Biochemist: A lysine on a target helix, ringed by nanobody side chains, marks this site. The target is a hydantoinase/oxoprolinase N-terminal domain-containing protein from Eurotiales, and the binder is a 121-residue nanobody.

The target sequence is: MATTGRGIRVAIDRGGTFTDCIGNPGTGKLEDDIVIKLLSEDPENYDDAPLEGIRRLLSKFTGRNIRRGNR

The starting nanobody is: QVQLVESGGGLVQAGGSLRLSCAASGFTSPNPYVWWYRQAPGKEREWVAAITPSGAGTWYADSVKGRFTISRDNAKNTVYLQMNSLKPEDTAVYYCNVAAKNPYGYYDDYWGQGTQVTVSA

Modelled complex:
Amino acid sequence: MATTGRGIRVAIDRGGTFTDCIGNPGTGKLEDDIVIKLLSEDPENYDDAPLEGIRRLLSKFTGRNIRRGNR
Amino acid sequence: QVQLVESGGGLVQAGGSLRLSCAASGFTSPNPYVWWYRQAPGKEREWVAAITPSGAGTWYADSVKGRFTISRDNAKNTVYLQMNSLKPEDTAVYYCNVAAKNPYGYYDDYWGQGTQVTVSA
Repeated sequence: MATTGRGIRVAIDRGGTFTDCIGNPGTGKLEDDIVIKLLSEDPENYDDAPLEGIRRLLSKFTGRNIRRGNR
Repeated sequence: QVQLVESGGGLVQAGGSLRLSCAASGFTSPNPYVWWYRQAPGKEREWVAAITPSGAGTWYADSVKGRFTISRDNAKNTVYLQMNSLKPEDTAVYYCNVAAKNPYGYYDDYWGQGTQVTVSA
């Protein structure tokens, strides 16, 4: 489970085909959790599904384009 | 049928105020995540604000903090963006972006058509 220091906690559930990236905004309300589903392997778009999931969640809650692995 | 309708855009002088609305319907989850984005001609789309389904969590871009307030009325399935102290650089098409739970339990993104905000000097 990966967490951020920005008030969004991120948990990763990597399967063989899909990786689920779960965002917990810290509101204490279950309805506020969000799940982003990524292909576990998509080398044309990202090198590491857990890191890409974290990047996408952080961008939605901070507005920053977090650096990708090959950029 | 999922539908998003932005409204409330218009022409306003600098220093003025507008309130944008994002009305969501057709979602299986009644209270979706909502973001506001904006895009000025020739520029990349810019994240503006976010609100959680419950309304308990909100986030703002640094460029709008203290001037814009995101809120929601879950009885009406509507999210608002109150924009105060408007500046010419706030001129853009404003889009709501909704994340709603699909039948498989994951969130999908949906986008509205946008509403134009023009701030004259």

Structural biologist: Structures and binding changes alike are computed here, not measured in the lab. Numbering runs sequentially along each chain, with no antibody scheme. That lysine is the target's Lys60, and it meets the binder's Trp35, Trp47, Asn97 and Asp109. Each trial is compared with the best design so far, the parent sequence.

Biochemist: With p.Ser54Tyr, p.Ala56Asp and p.Tyr107Gly, is binding tightened or loosened?

Structural biologist: Greatly loosened, by the prediction. In the parent sequence, CDR2's Ser54 hydrogen-bonds to target Asp32, its neighbour Ala56 rests against target Thr27 and Lys29, and CDR3's Tyr107 covers target Ile34. The variant cannot be placed reliably, so no single mutation can be blamed.

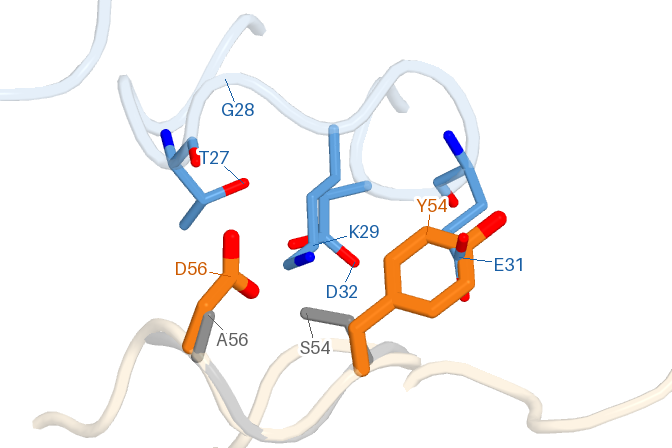
Mutations p.Ser54Tyr and p.Ala56Asp are overlaid on the parent pose near target Lys29, Glu31 and Asp32, with old side chains gray, new ones orange and target residues blue. Only one of the repeated predictions is pictured each time, with dashes for its possible hydrogen bonds; the discussion ignores those that don't recur across predictions.

Biochemist: Do p.Ser54Thr and p.Asp109Asn together tend to improve or spoil binding?

Structural biologist: They are predicted to spoil it badly, leaving no dependable binding geometry. Asparagine removes the charge that CDR3's Asp109 uses in a salt bridge with target Lys60, while threonine adds a methyl group near target Asp32. Either could contribute.

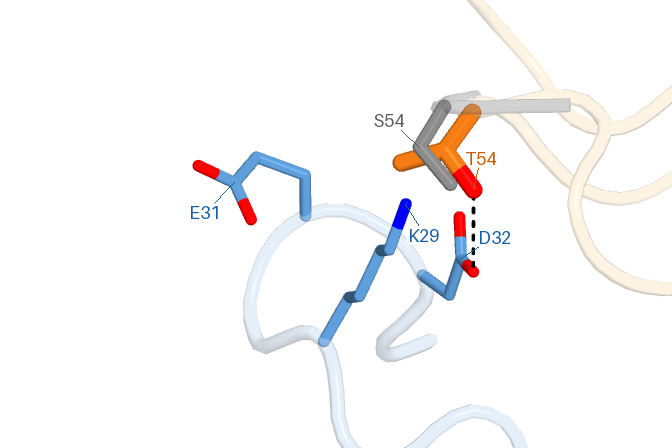
Mutation p.Ser54Thr is shown beside target Lys29, Glu31 and Asp32.

Biochemist: Is the p.Asp109Lys variant a poorer binder than the parent sequence?

Structural biologist: Yes, far poorer in the model. Its contacts are uncertain, but an acid paired with target Lys60 becomes another positive charge, so I infer repulsion.

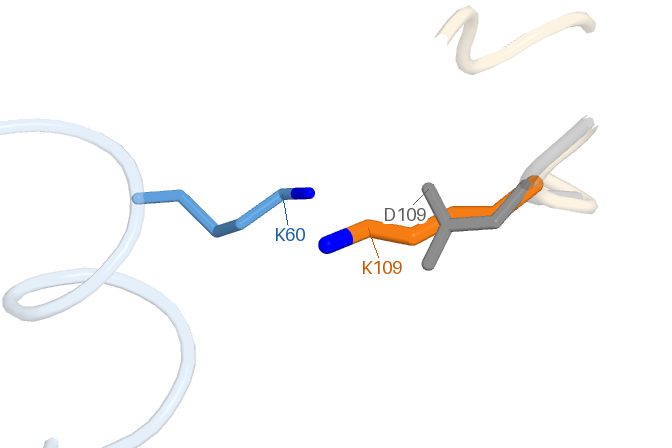
Mutation p.Asp109Lys is overlaid on the parent pose beside target Lys60.

Biochemist: Does p.Ala50Tyr render the nanobody less effective at binding?

Structural biologist: No, it is predicted to be more effective, and this becomes the parent sequence. The CDR2 alanine only grazes target Lys60, whereas tyrosine lies against target Pro25 and Phe61 and hydrogen-bonds to the latter's backbone. Covering that hydrophobic patch seems to outweigh some packing lost by the binder's Trp47, Thr52 and Pro53.

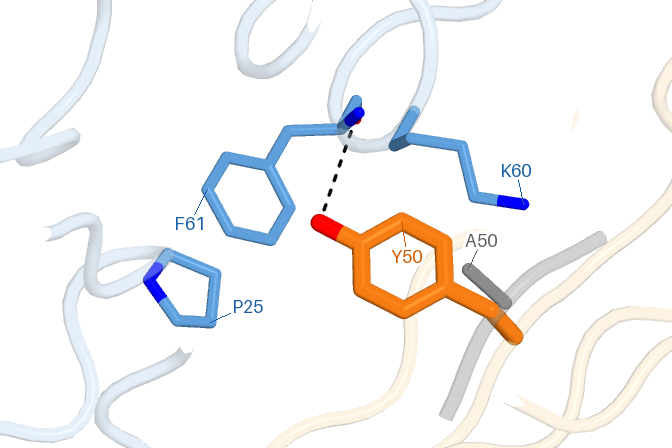
Mutation p.Ala50Tyr is shown with target Pro25, Lys60 and Phe61.

Biochemist: Should p.Tyr33His be considered a downgrade?

Structural biologist: No, a predicted upgrade, and it is kept. The CDR1 tyrosine touches target Pro25, Asp32, Ile34 and Phe61. Histidine retains the target Asp32 and Ile34 contacts, and its hydrogen bond goes to the backbone of target Asp33 instead of Asp32. The binder's Trp35 and Thr52 gain packing, perhaps because the smaller ring leaves room. However, its Trp47 and Tyr50 lose hydrogen bonds, so the contacts only partly explain the gain.

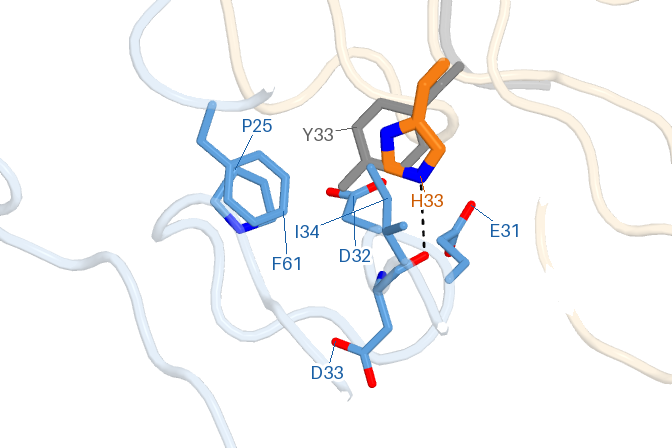
Mutation p.Tyr33His is shown with target Pro25, Asp32, Asp33, Ile34 and Phe61.

Biochemist: With p.Thr52Tyr, does the binder become less sticky?

Structural biologist: Yes, much less sticky as modelled, with no trustworthy placement. CDR2's Thr52 sits against target Pro25 and hydrogen-bonds to target Asp32. A large ring probably cannot fit that space.

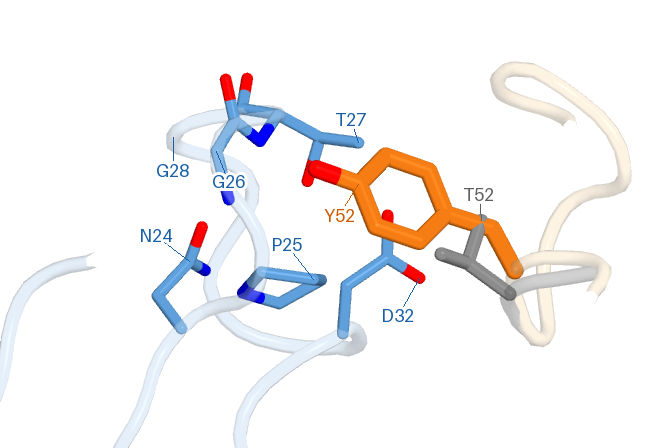
Mutation p.Thr52Tyr is overlaid on the parent pose near target Pro25, Thr27 and Asp32.

Biochemist: With p.Ala99Tyr and p.Asp109Glu, is binding tightened or loosened?

Structural biologist: Tightened, by the look of the prediction, and both carry forward. CDR3's Ala99 has no consistent partner, but tyrosine reaches target Ile34, Ile36 and Lys60, whose hydrocarbon portions suit a ring. Glutamate preserves the salt bridge to that lysine, which also gains a hydrogen bond from framework Tyr37, although binder Tyr106 loses one to target Asp20. This trial cannot divide the credit between the mutations.

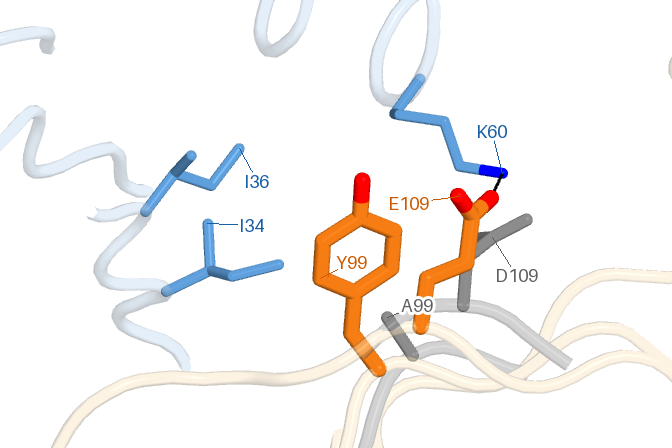
Mutations p.Ala99Tyr and p.Asp109Glu are shown with target Ile34, Ile36 and Lys60.

Biochemist: Does p.Thr52Lys tend to improve or spoil binding?

Structural biologist: It is expected to spoil it severely, and no clear arrangement emerges. Lysine might seem a natural partner for target Asp32, but like tyrosine it is much larger than threonine. I suspect size matters more than charge here.

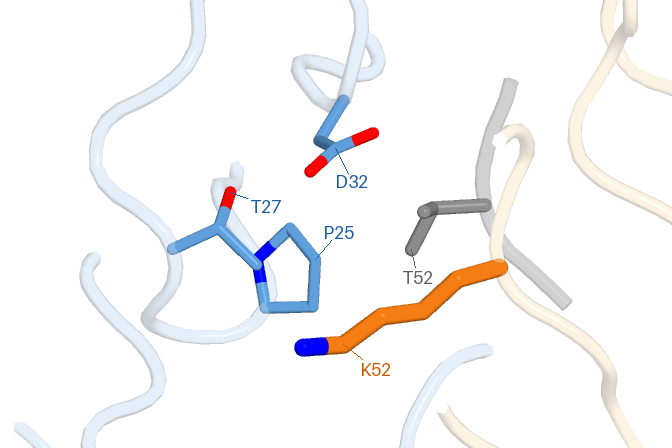
Mutation p.Thr52Lys is shown with target Pro25, Thr27 and Asp32.

Biochemist: Is the variant with p.Ala56Thr and p.Tyr106Gln a poorer binder than the parent sequence?

Structural biologist: Yes, poorer by prediction, so both are dropped. Binder position 56 touches target Lys29 either way, but glutamine gives up the CDR3 tyrosine's contact with target Lys37. The neighbouring Tyr107 also loses its packing against target Ile34 and its backbone hydrogen bond with target Val35. A looser hold on that strand is a plausible cause, though neither mutation is isolated.

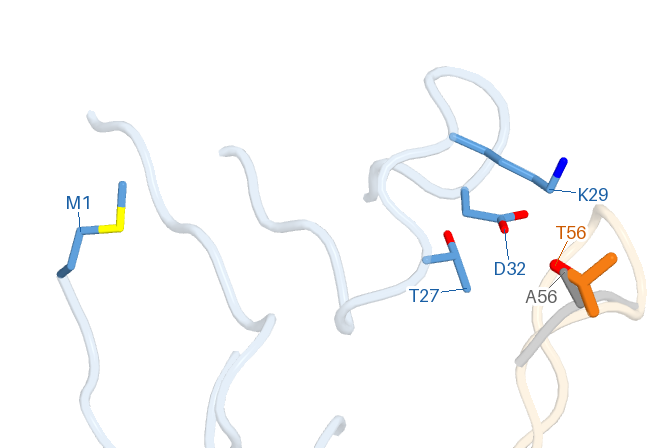
Mutation p.Ala56Thr is shown with target Met1, Thr27, Lys29 and Asp32.

Biochemist: Do p.Pro30Ser, p.Tyr106Trp and p.Tyr107Ser render the binder less effective?

Structural biologist: No, more effective in the model, and all three join the parent sequence. Trp106 spans target Val35 as well as Lys37. Ser107 gives up tyrosine's contacts with target Asp33, Ile34 and Val35, except for a backbone-to-backbone hydrogen bond with the valine. CDR1 position 30 has no regular contact before or after. The broader ring at 106 may cover the strand better, but the gain belongs to the set.

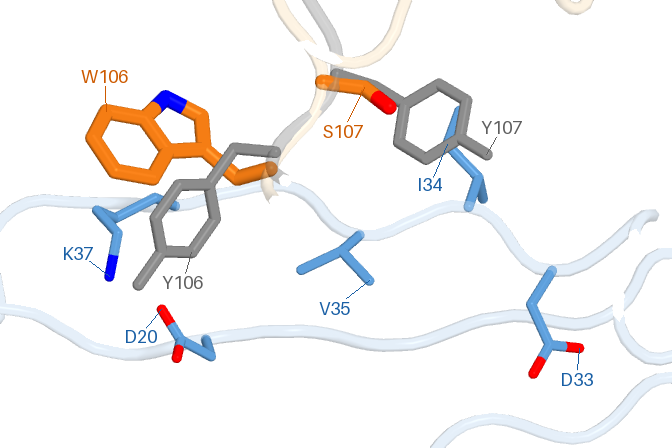
Mutations p.Tyr106Trp and p.Tyr107Ser are shown with target Asp33, Ile34, Val35 and Lys37.

Biochemist: Should p.Ser107Trp count as a downgrade?

Structural biologist: Yes, a predicted downgrade. Tryptophan adds packing against target Ile34 and Val35 but loses the backbone pairing. Binder Trp106 lets go of target Val35 and binder Tyr99 of target Lys60, though the tyrosine gains a hydrogen bond to that valine's backbone. So much bulk may unsettle the loop.

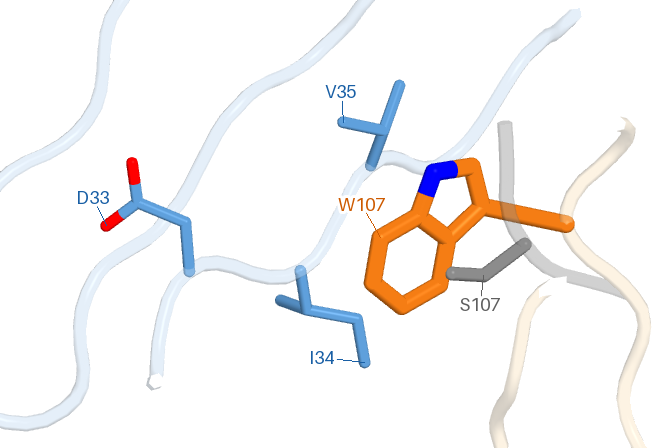
Mutation p.Ser107Trp is shown with target Asp33, Ile34 and Val35.

Biochemist: With p.Trp59Leu, p.Tyr99Asp and p.Ser107Arg, does the binder become less sticky?

Structural biologist: Yes, far less sticky as computed, and it shifts on the target. CDR2 position 59 trades target Ala2, Thr3 and Pro25 for Met1 and Phe61. Binder Asp99 forms a salt bridge with target Lys60 but abandons both isoleucines, and binder Arg107 loses the strand pairing. The binder's Tyr37, Trp47 and Asn97 all lose hydrogen bonds to the lysine. One new salt bridge apparently cannot repay these combined losses.

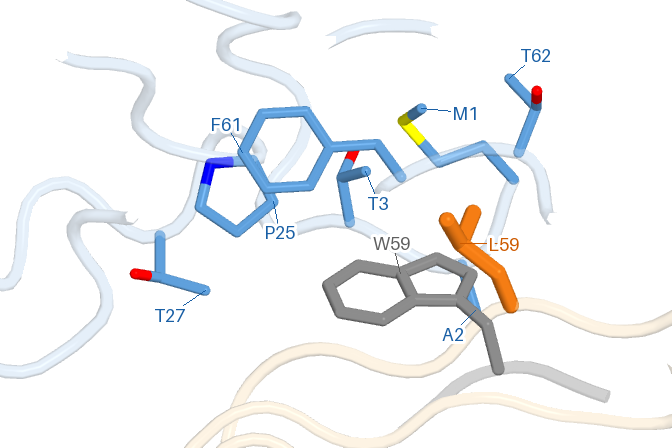
Mutation p.Trp59Leu is shown with target Met1, Ala2, Thr3, Pro25 and Phe61.

Biochemist: With p.His33Arg and p.Trp106Glu, is binding tightened or loosened?

Structural biologist: Sharply loosened, the model suggests, with no credible docking. The parent's histidine lies against target Asp32 and Ile34, and its tryptophan against target Val35 and Lys37. The new charges look complementary, but flexible chains may replace those rings poorly. Their separate effects are unknown.

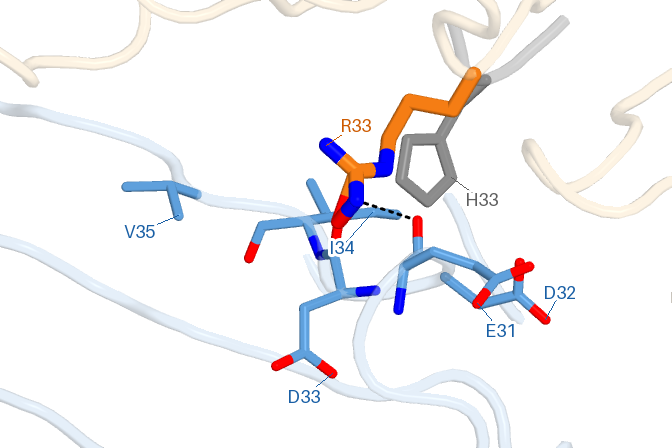
Mutation p.His33Arg is shown with target Asp32, Asp33 and Ile34.

Biochemist: Does p.Trp59Gly tend to improve or spoil binding?

Structural biologist: It seems to do neither in the prediction, so the parent sequence stays. Glycine loses tryptophan's contacts with target Ala2, Thr3 and Pro25, and binder Glu109 loses its salt bridge. Meanwhile, binder His33 gains packing with target Phe61, and binder Trp35 with target Ile34. Either these compensate, or the lost contacts contribute little.

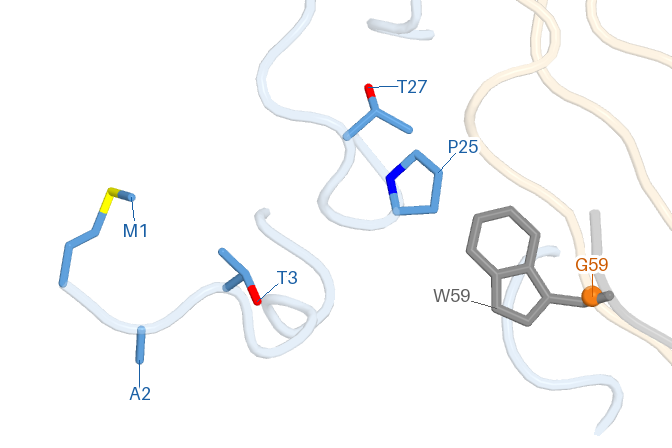
Mutation p.Trp59Gly is shown with target Ala2, Thr3 and Pro25.

Biochemist: Is the p.Tyr50His variant a poorer binder than the parent sequence?

Structural biologist: Yes, predicted to be much poorer. Histidine loses target Pro25 and Phe61 and merely brushes Lys60, just as alanine does. This patch seems to need a larger, more hydrophobic ring.

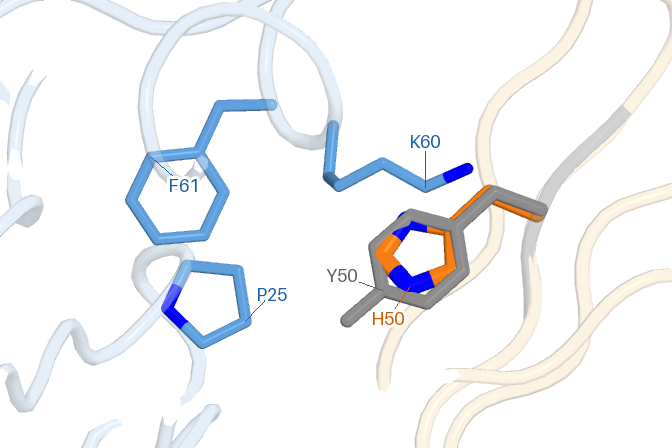
Mutation p.Tyr50His is shown with target Pro25, Lys60 and Phe61.

Biochemist: Do p.Pro53Asp and p.Gly105Ser render the binder less effective?

Structural biologist: Yes, far less effective as modelled, and its position is unresolved. CDR2's Pro53 rests on target Asp32, while CDR3's Gly105 only skims target Val35. Aspartate may be repelled by target Glu31 and Asp32, but replacing either proline or glycine can also reshape a loop.

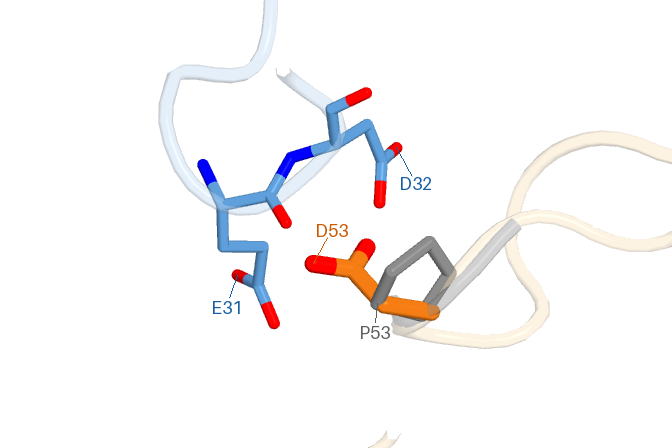
Mutation p.Pro53Asp is overlaid on the parent pose beside target Glu31 and Asp32.

Biochemist: Should p.Ser54Lys be considered a downgrade?

Structural biologist: No, essentially a lateral move in the prediction, and it is not adopted. Lysine gains a salt bridge with target Glu31, while binder positions 52 and 54 lose their hydrogen bonds to target Asp32. The exchange appears roughly even.

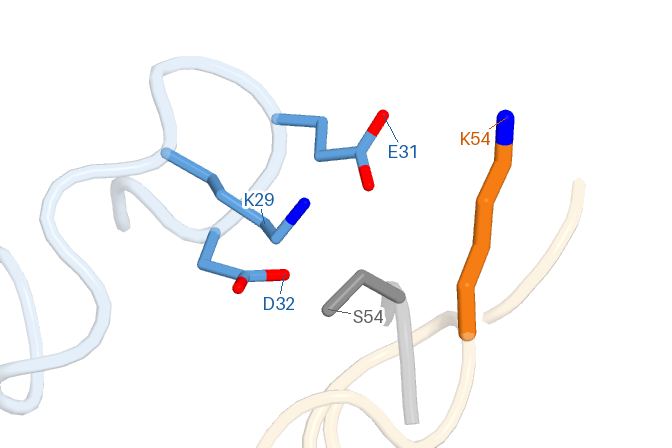
Mutation p.Ser54Lys is shown with target Lys29, Glu31 and Asp32.

Biochemist: With p.Asn31Thr, does the binder become less sticky?

Structural biologist: No, about equally sticky as computed, so the parent sequence stands. Neither side chain at this CDR1 position consistently reaches the target, which probably explains it.

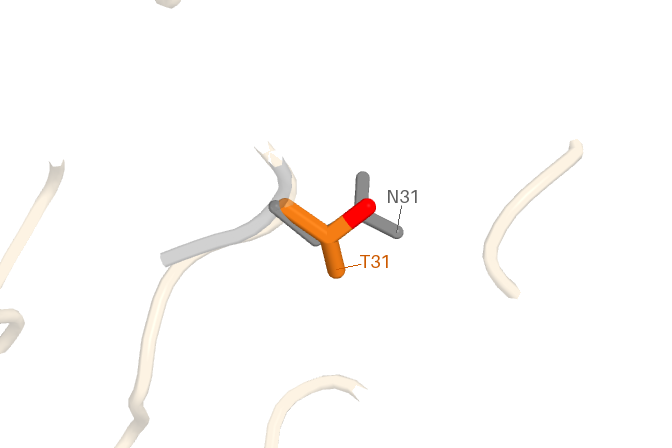
Mutation p.Asn31Thr is shown with no target residue near enough to draw.

Biochemist: Which design comes out best overall?

Structural biologist: The one carrying p.Pro30Ser, p.Tyr33His, p.Ala50Tyr, p.Ala99Tyr, p.Tyr106Trp, p.Tyr107Ser and p.Asp109Glu. It is predicted to bind far better than the starting nanobody, and its interface is modelled with confidence.

Its sequence is: QVQLVESGGGLVQAGGSLRLSCAASGFTSSNPHVWWYRQAPGKEREWVAYITPSGAGTWYADSVKGRFTISRDNAKNTVYLQMNSLKPEDTAVYYCNVYAKNPYGWSDEYWGQGTQVTVSA

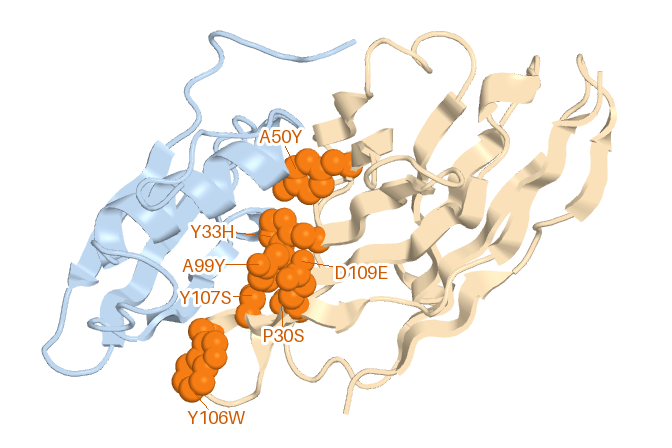
The whole final complex is shown with the target pale blue, the binder pale orange and side chains that differ from the start as orange spheres.

Biochemist: What does this target want from a binder?

Structural biologist: The predictions favor aromatic cover over its hydrophobic patches. The clearest case is binder Tyr50 on target Pro25 and Phe61. Binder Tyr99 on target Ile34 and Ile36, and binder Trp106 on target Val35 and Lys37, fit the theme, though each arrives with other mutations. Bigger is not always favored: histidine beats tyrosine at binder position 33, and serine beats tryptophan at 107, where the backbone pairs with the target's strand.

Around target Lys60, they favor an acid at binder position 109, alongside hydrogen bonds from the binder's Trp35, Tyr37, Trp47 and Asn97. Beside target Asp32, they favor a compact, polar residue like the binder's Thr52. Binder positions 31, 54 and 59 each tolerate at least one replacement. The predictions argue against bulk at 52, alanine or histidine at 50, a positive charge at 109 and, less certainly, an acid at 53 or 99.